# A nanobody against a cyanobacterial DUF952 protein

The surface covered by the nanobody comprised a short helix, a strand and neighbouring loops of a DUF952 domain-containing protein from Cyanophyceae, mixing hydrophobic and acidic side chains. All structures and effects on binding described here were computed, not measured, and may be mistaken.

Target sequence: MQIVFHIVARKETENRKSRAYYEPSSLLTEGFIHCSYLHQVCRVANLFYQGQTDLLLMEIDKTKIGCQVIDEDLYDSGETFPHVYGKIPWYAVIAVHEFPTNEDGTFNLPSSVVAK

Starting nanobody: EVQLVESGGGLVQAGGSLRLSCAASGSISRIIIMGWYRQAPGKQRVVVASIVRRGIAIYSNSVKGRFTISRDNAKNTVYLQMNSLKPEDTAVYYCWLRDKNRKYYWGQGTQVTVSS

Predicted structure:
């Protein structure tokens, strides 16, 4: 089972029970849903989400996504990230973890993810 | 420095077709994503379609199946083929892009009016 993670604001998950798919508005404006492999999660959070609160970390079975998932480095960051080119079925989401913000605005992996 | 010039708007009967184009010029870095948003009078702007450099397109539900976005990477140009037009498609259509430096650019817009 291949796992990817997605950082999301809680409000973007509010309609989970009423919809078959996770389809964030950023899919249209970014062209894909940003995901991370486990070792990339905190680096992405600290770089792009520093100081933000009320975030969740979606744990996703990559094999159940259905649409194209491409590992690529579009913005010359020096490493590739999995980009999902479509909406993600909620049944592909294994777990949704709390992703609390440290007092200094940084992030650590949640214990629920590390416990595996 | 980077300019976006839209063309192809106009007045059309319901059920008709229009093709919009938008060329980017100036000091252009590698373009990651191009797209179209529209704004009807008194309404919020909404993104209708986007296309990434490799050619994968994403559509809003309101235009899916009727509109086709395409791009010519050599000409830094994006197109929107609009078929089966409805009066509710009446809006100013703006093209936009994001380059490899994460900078956004947008055009001045072209009016599309669909009469019943």
């Amino acid at each position: 089972m291949q796992i990817v993670f997605h950082i999301v604001a809680r409000k973007e998950t509010e309609n989970r029970k009423s919809r078959a798919y996770y389809e964030p508005s950023s899919l249209l404006t970014e062209g894909f849903i940003h995901c991370s492999y486990l070792h990339q999660v905190c680096r992405v959070a600290n770089l792009f989400y520093q100081g933000q609160t009320d975030l969740l970390l979606m744990e996703i079975d990559k094999t159940k996504i259905g649409c194209q998932v491409i590992d690529e480095d579009l913005y010359d960051s020096g490493e590739t990230f999995p980009h999902v080119y479509g909406k993600i079925p909620w049944y592909a989401v294994i777990a949704v973890h709390e992703f609390p913000t440290n007092e200094d605005g940084t992030f650590n992996l949640p214990s629920s993810v590390v416990a595996k | 420095e980077v300019q976006l010039v839209e063309s192809g708007g106009g007045l059309v009967q319901a059920g008709g077709s229009l093709r919009l184009s938008c060329a980017a010029s100036g000091s252009i870095s590698r373009i990651i994503i191009m797209g179209w948003y529209r704004q009807a009078p008194g309404k919020q702007r909404v993104v209708v379609a986007s296309i990434v450099r490799r050619g994968i397109a994403i559509y809003s539900n309101s235009v899916k199946g009727r509109f086709t976005i395409s791009r010519d990477n050599a000409k830094n140009t994006v197109y929107l083929q609009m078929n089966s037009l409805k009066p509710e498609d009446t809006a100013v259509y703006y093209c936009w892009l994001r380059d490899k430096n994460r900078k956004y650019y947008w055009g001045q817009g072209t009016q599309v009016t669909v009469s019943s």

Residues are numbered sequentially along each chain, without an antibody numbering scheme. Initially, the nanobody's framework and CDR2 lay against the target's Leu27–Glu30 helix, with CDR2 extending to Glu72 and Tyr85. CDR1 and CDR3 met the target's Glu30 and Leu74–Asp76 loop. Each candidate was built on, and compared with, the current lead, and its mutations were kept only if it took over that role.

## The CDR3 margin and the CDR2 face

Glutamine in place of Tyr104, in CDR3, was predicted to boost binding. The tyrosine had only grazed the target's Thr29 and Glu30, and glutamine made no lasting contact. Any benefit was probably indirect: the nanobody's Arg98 gained a hydrogen bond to the target's Thr29 backbone, and its Lys64 a salt bridge to Glu23. This candidate became the current lead.

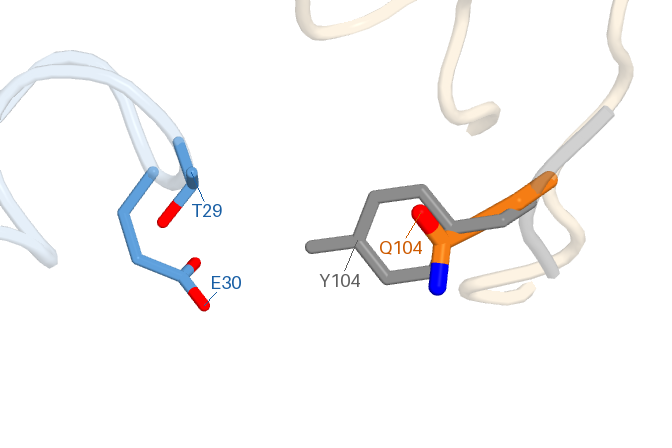
Glutamine in place of Tyr104 near the target's Thr29 and Glu30, with the old side chain gray, the new one orange and target residues blue. Here and below, any dashes link polar atoms that lie close in one sampled model; some don't hold up in repeat predictions, and the text doesn't count them.

Proline in place of Ile33 in CDR1, with isoleucine in place of Arg54 in CDR2, diminished predicted binding. Proline still rested against the target's Glu30. Isoleucine lay against Tyr85 but gave up arginine's contact with Ile70 and salt bridge to Glu72, plausibly leaving that carboxylate short of a partner.

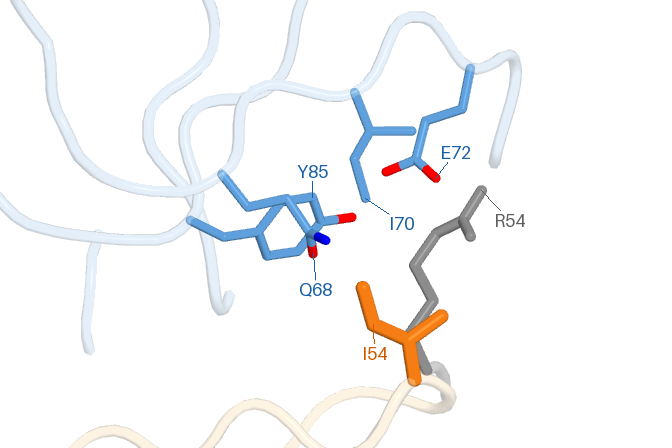
Isoleucine in place of Arg54, with the target's Ile70, Glu72 and Tyr85.

A boost in binding was predicted for histidine in place of Arg54 together with leucine in place of Ile58, both in CDR2. Histidine traded the salt bridge for hydrogen bonds to the target's Glu72 and Tyr85, and lay against the tyrosine, as suits a polar ring. Leucine kept the contacts with Leu27 and Leu28 and also reached Gly31. Both mutations entered the current lead, their contributions unresolved.

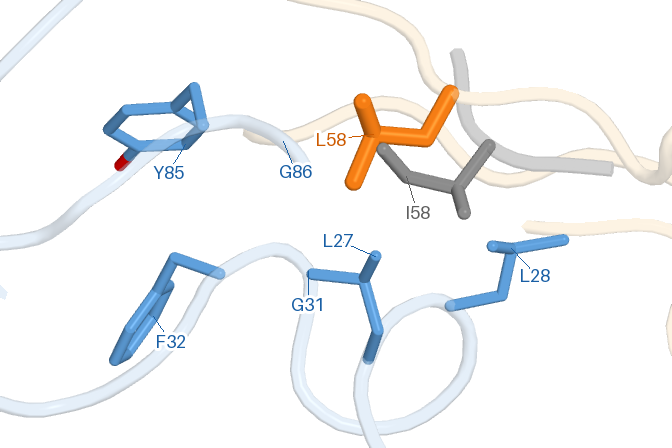
Leucine in place of Ile58, with the target's Leu27, Leu28 and Gly31.

## Around the target's Glu30 and Asp76

Asparagine in place of Arg30 in CDR1, combined with histidine in place of Arg98 in CDR3, was predicted to diminish binding. Arg30 had hydrogen-bonded to the target's Leu74 backbone and paired with Asp76, whereas asparagine held nothing steadily. Arg98 had engaged the target's Thr29, Glu30 and Tyr75, but histidine merely brushed Tyr75. Both replacements removed positive charge facing acidic residues.

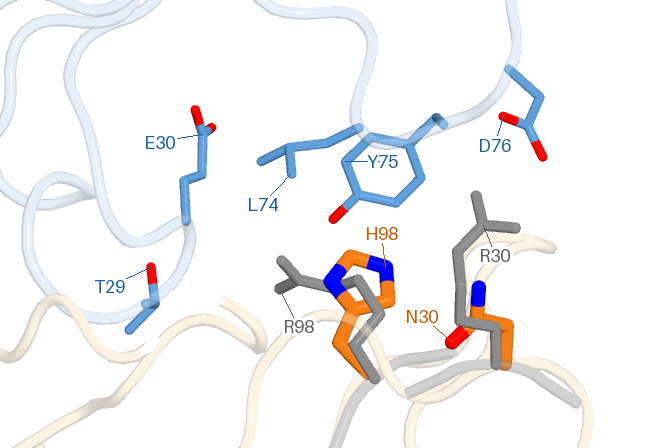
Asparagine in place of Arg30 and histidine in place of Arg98, with the target's Thr29, Glu30 and Leu74–Asp76.

On its own, leucine in place of Arg98 sharply diminished predicted binding. Leucine could supply neither the hydrogen bond to the target's Thr29 backbone nor the salt bridge to Glu30, and scarcely reached Tyr75. The nanobody's Arg102 also lost Glu30. This single mutation suggested that Arg98 anchored CDR3.

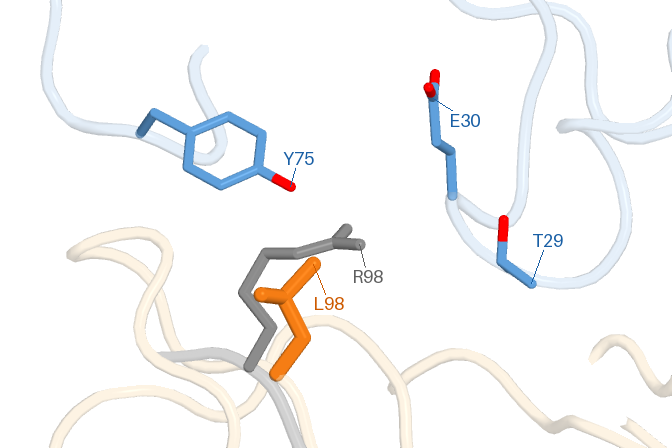
Leucine in place of Arg98, with the target's Thr29, Glu30 and Tyr75.

## The helix and the adjoining loops

With phenylalanine in place of Ser50 in CDR2 and leucine in place of Asp99 in CDR3, predicted binding was greatly diminished. Serine had hydrogen-bonded to the target's Leu28 backbone, while aspartate only skirted Tyr75. The complex could not be modelled reliably, so crowding of the helix by the ring remained a conjecture.

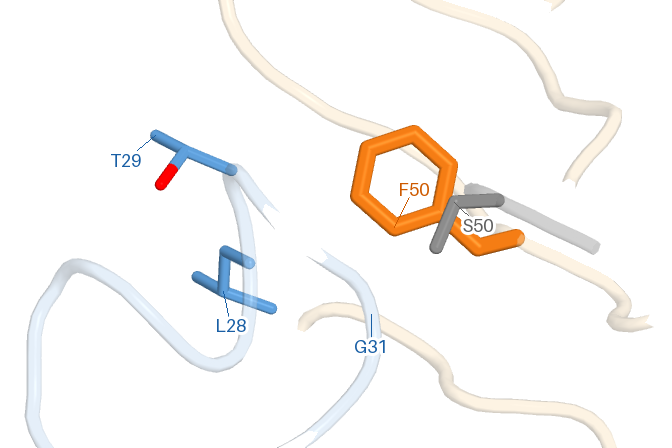
Phenylalanine in place of Ser50, with the target's Leu28, Thr29 and Gly31.

Methionine in place of Ser50 and tryptophan in place of Leu58 were together predicted to diminish binding severely. The hydrogen bond to the target's Leu28 vanished, and tryptophan retained Leu28 but not Leu27 or Gly31. The nanobody shifted and its framework Val47 left the helix, suggesting too much added bulk.

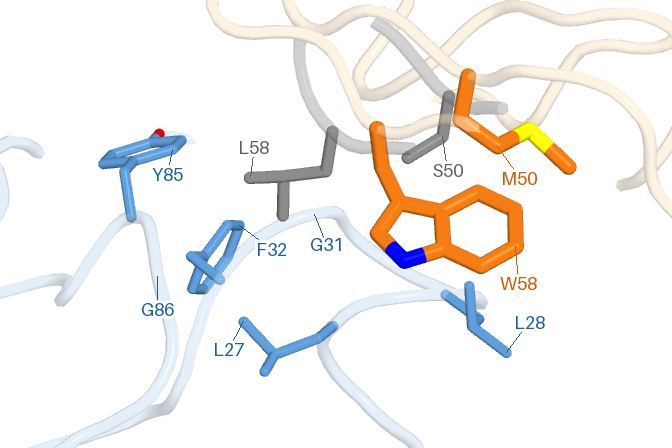
Methionine in place of Ser50 and tryptophan in place of Leu58, with the target's Leu27, Leu28 and Gly31.

Threonine in place of Val52 in CDR2, with arginine back in place of His54, diminished modelled binding. The more polar threonine kept the target's Gly31 and Tyr85 but lost Leu74. Arginine recovered Ile70 and the Glu72 salt bridge at the expense of histidine's hold on Tyr85. Either exchange could have been responsible.

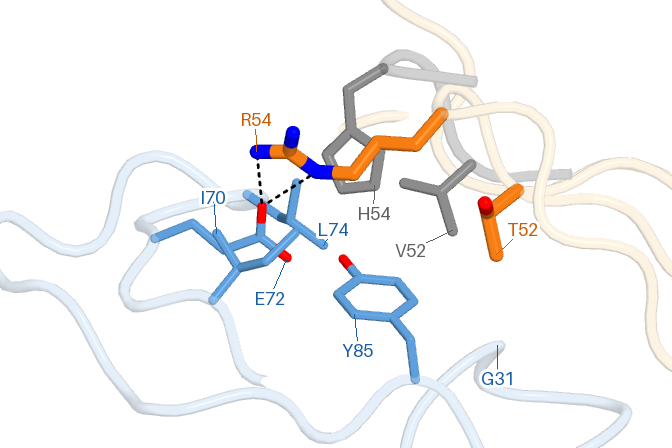
Threonine in place of Val52 and arginine in place of His54, with the target's Glu72, Leu74 and Tyr85.

Valine in place of Ile32 in CDR1 and methionine in place of Val52 were predicted to boost binding. Valine preserved the contacts with the target's Leu74 and Tyr75. The long, flexible methionine added the target's Phe32 to Gly31, Leu74 and Tyr85, perhaps filling this hydrophobic patch better, and the nanobody's Lys100 regained a salt bridge to Asp76. Neither mutation was tested alone, and both passed into the current lead.

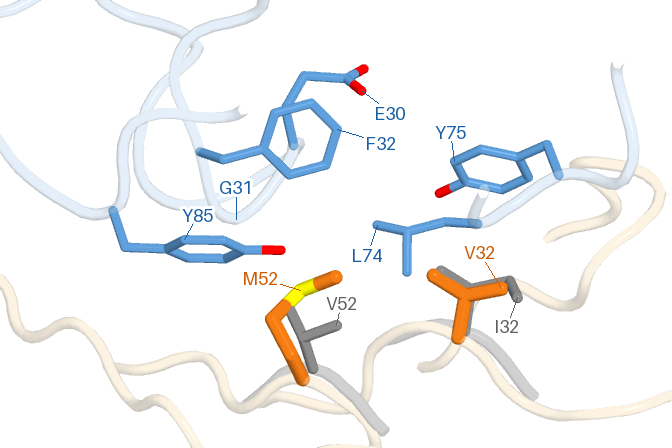
Valine in place of Ile32 and methionine in place of Val52, with the target's Phe32, Leu74, Tyr75 and Tyr85.

## CDR2 and its neighbours

Predicted binding was heavily diminished by methionine in place of Tyr59 in CDR2 with isoleucine in place of Lys100 in CDR3. Tyrosine's marginal contact with the target's Leu28 disappeared. Lysine had paired with Asp76, but isoleucine lay against Glu30 and Gly31 in a different binding orientation, so these new contacts reflected a rearranged complex.

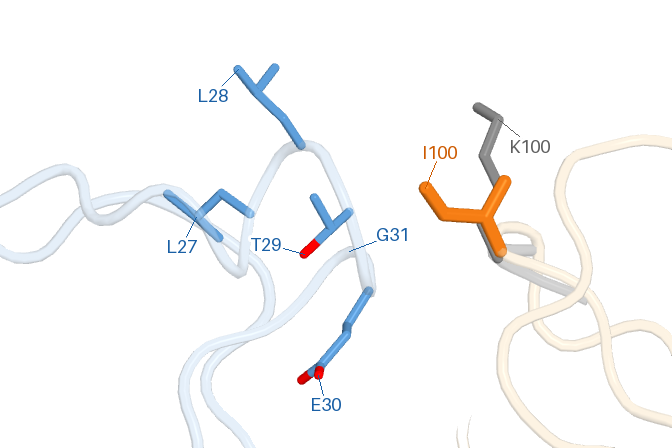
Isoleucine in place of Lys100, with the target's Glu30 and Gly31 and the old nanobody laid onto the new pose.

Phenylalanine in place of Met52, alongside arginine in place of Tyr59, was predicted to diminish binding markedly. Phenylalanine touched the same target residues as methionine, and position 59 still only grazed Leu28. However, the nanobody's Ser50 lost its hydrogen bond and its Trp96 left the target's Thr29, possibly because the rigid ring propped the surfaces apart.

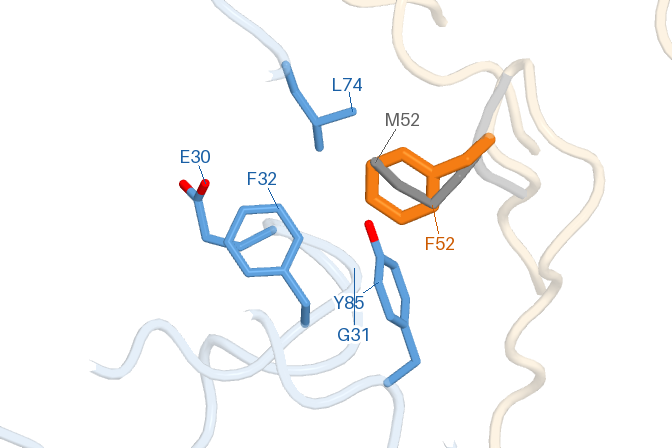
Phenylalanine in place of Met52, with the target's Gly31, Phe32, Leu74 and Tyr85.

Pairing valine in place of Ser50 with tryptophan in place of Leu58 strongly diminished predicted binding. Tryptophan left the target's Leu28 but reached Tyr85 and Gly86 and hydrogen-bonded to the Gly31 backbone. These gains apparently could not offset the losses: valine had no hydroxyl for the Leu28 backbone, and the nanobody's His54 released Glu72.

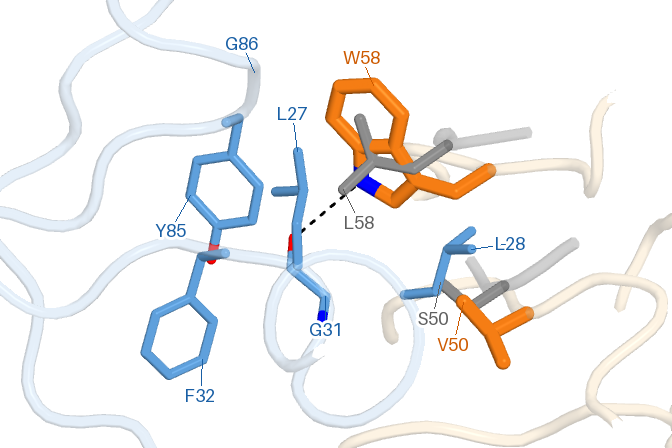
Valine in place of Ser50 and tryptophan in place of Leu58, with the target's Leu28, Gly31 and Tyr85.

Glutamine in place of Tyr59 left predicted binding essentially unchanged and was not retained. Both side chains merely skimmed the target's Leu28, suggesting that the ring contributed little.

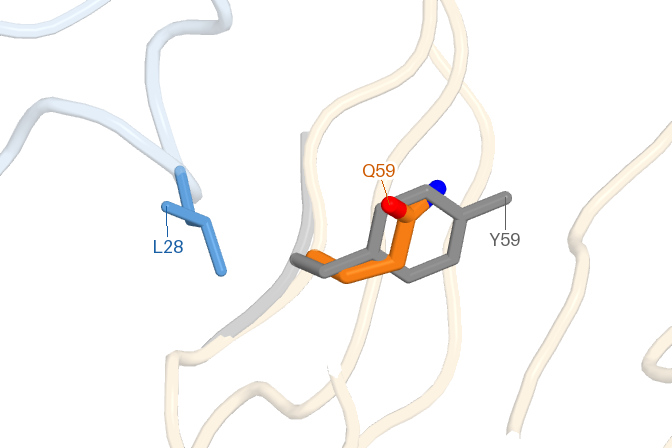
Glutamine in place of Tyr59, with the target's Leu28.

Binding was predicted to diminish steeply with phenylalanine in place of Val32 and valine in place of Leu58. No dependable arrangement of the complex emerged. The ring may have been too large beside the target's Leu74 and Tyr75, or valine too short to span Leu27, Leu28 and Gly31.

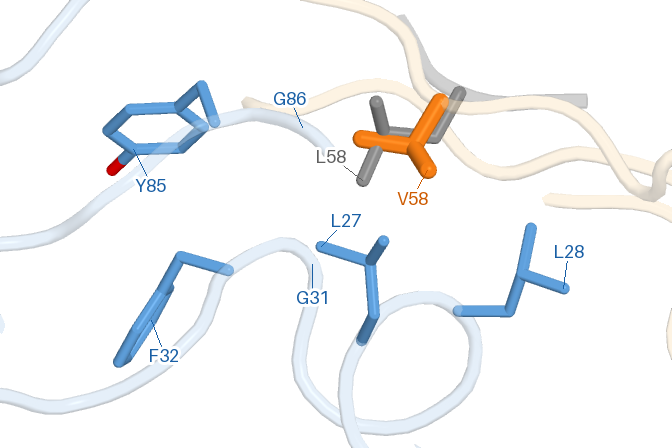
Valine in place of Leu58, with the target's Leu27, Leu28 and Gly31.

Lysine in place of Tyr59 and glutamate in place of Asp99 made no appreciable difference to predicted binding, and the current lead stood. Both positions stayed peripheral, beside the target's Leu28 and Tyr75 respectively. The nanobody's Met52 lost Leu74 and its Arg102 lost Glu30, without evident cost.

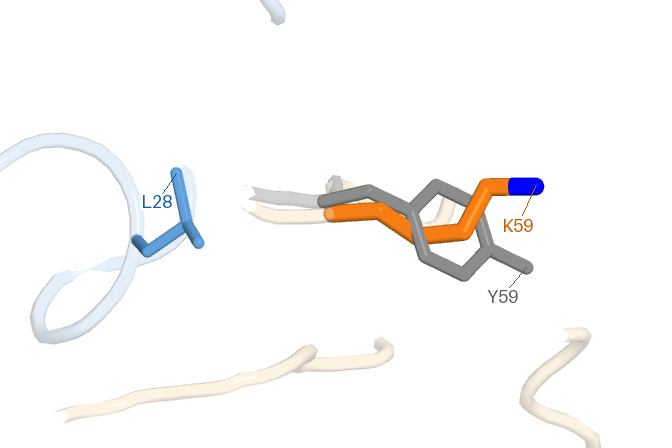
Lysine in place of Tyr59, with the target's Leu28.

## The helix and Tyr75

Arginine in place of Ile56 in CDR2, with lysine in place of Arg98, was predicted to diminish binding substantially. Arginine gained a hydrogen bond to the target's Tyr85 but lost isoleucine's contact with Gln68. Lysine kept the Glu30 salt bridge without the hydrogen bonds to Thr29 and Tyr75, and the nanobody shifted. Charge alone may therefore have been insufficient at position 98.

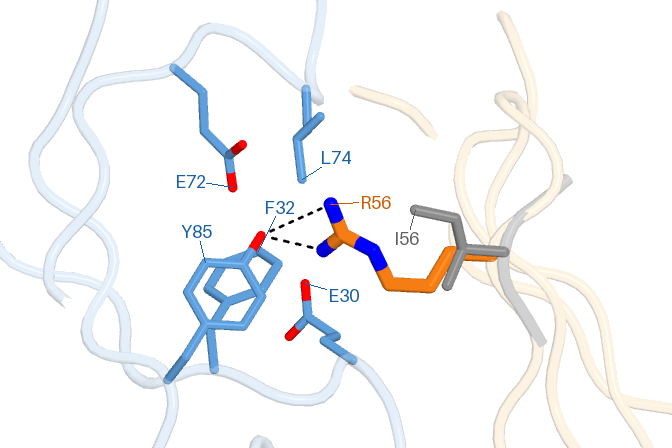
Arginine in place of Ile56, with the target's Tyr85 and the old nanobody laid onto the new pose.

Valine in place of Ile33 and arginine in place of Ser50 greatly diminished modelled binding. Valine lost isoleucine's faint contacts around the target's helix. Arginine hydrogen-bonded to the Leu28 and Thr29 backbones, yet the nanobody's Val47 lost Thr29 and its Met52 lost the target's Gly31 and Phe32. Arginine's bulk may have displaced its neighbours.

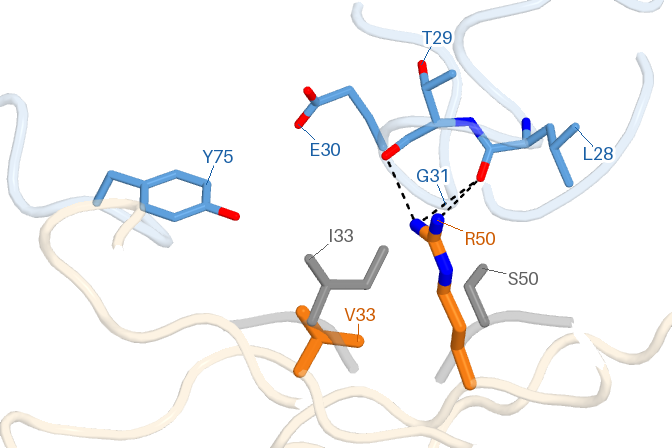
Valine in place of Ile33 and arginine in place of Ser50, with the target's Leu28, Thr29 and Gly31.

For phenylalanine in place of Arg98 with glycine in place of Arg102, both in CDR3, the prediction was of drastically diminished binding. Each arginine had paired with the target's Glu30 and lain against Tyr75. No trustworthy pose was obtained, consistent with the removal of both of the glutamate's charged partners.

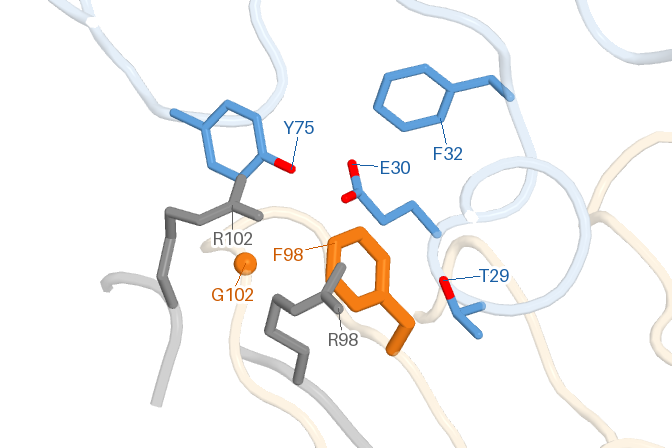
Phenylalanine in place of Arg98 and glycine in place of Arg102, with the target's Glu30 and Tyr75.

Leucine in place of Ile33 plus arginine in place of Leu58 was predicted to diminish binding by a wide margin. Leucine settled against the target's Glu30, but arginine kept only Leu27, as might be expected of a charged group on a hydrophobic patch. The nanobody's Trp96 and Arg98 both lost Thr29.

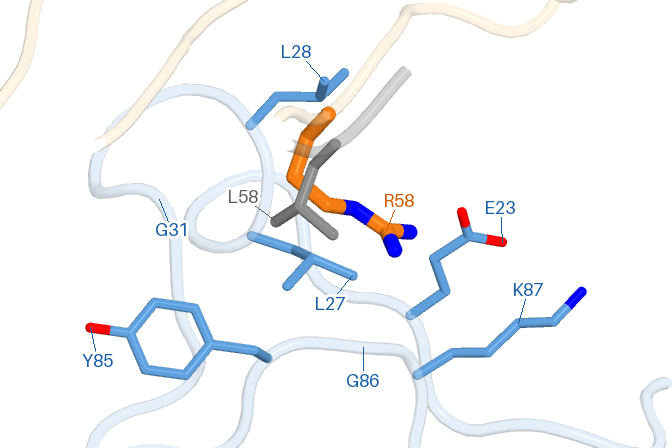
Arginine in place of Leu58, with the target's Leu27, Leu28 and Gly31.

## The interface as a whole

The best design carried Val32, Met52, His54, Leu58 and Gln104. Its interface was modelled with confidence, and its predicted binding far exceeded that of the starting nanobody.

Final nanobody: EVQLVESGGGLVQAGGSLRLSCAASGSISRIVIMGWYRQAPGKQRVVVASIMRHGIALYSNSVKGRFTISRDNAKNTVYLQMNSLKPEDTAVYYCWLRDKNRKQYWGQGTQVTVSS

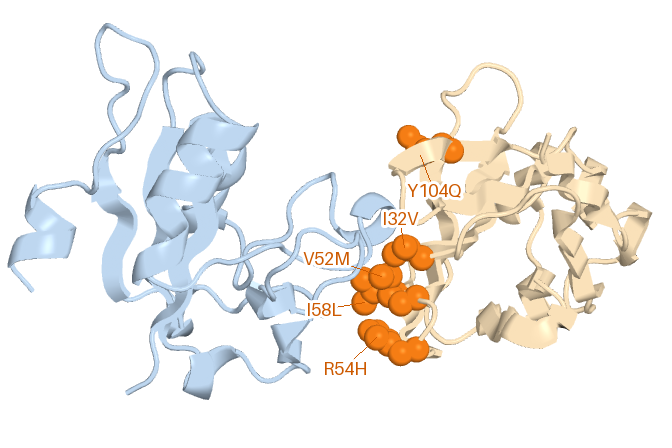
The final complex, with the target pale blue, the nanobody pale orange and side chains that differ from the start as orange spheres.

The predictions favored a binder with arginine at position 98, joining the target's Thr29 backbone, Glu30 and Tyr75, supported by basic residues at 30 and 100 facing Asp76 and at 102 facing Glu30. They also favored moderately sized hydrophobic side chains: valine at 32 against the target's Leu74 and Tyr75, methionine at 52 reaching Phe32 and Tyr85, and leucine at 58 over Leu27 and Leu28. A small hydrogen-bond donor suited position 50, facing the Leu28 backbone, and histidine suited 54, between Glu72 and Tyr85. Position 59 tolerated glutamine or lysine, and 104 needed no aromatic ring.

The changes to avoid were replacing Arg98, enlarging Ser50, introducing large rings at 32, 52 or 58, and placing charge at 58. Of these, only the penalty at Arg98 was shown by a single mutation; the others were inferred from pairs.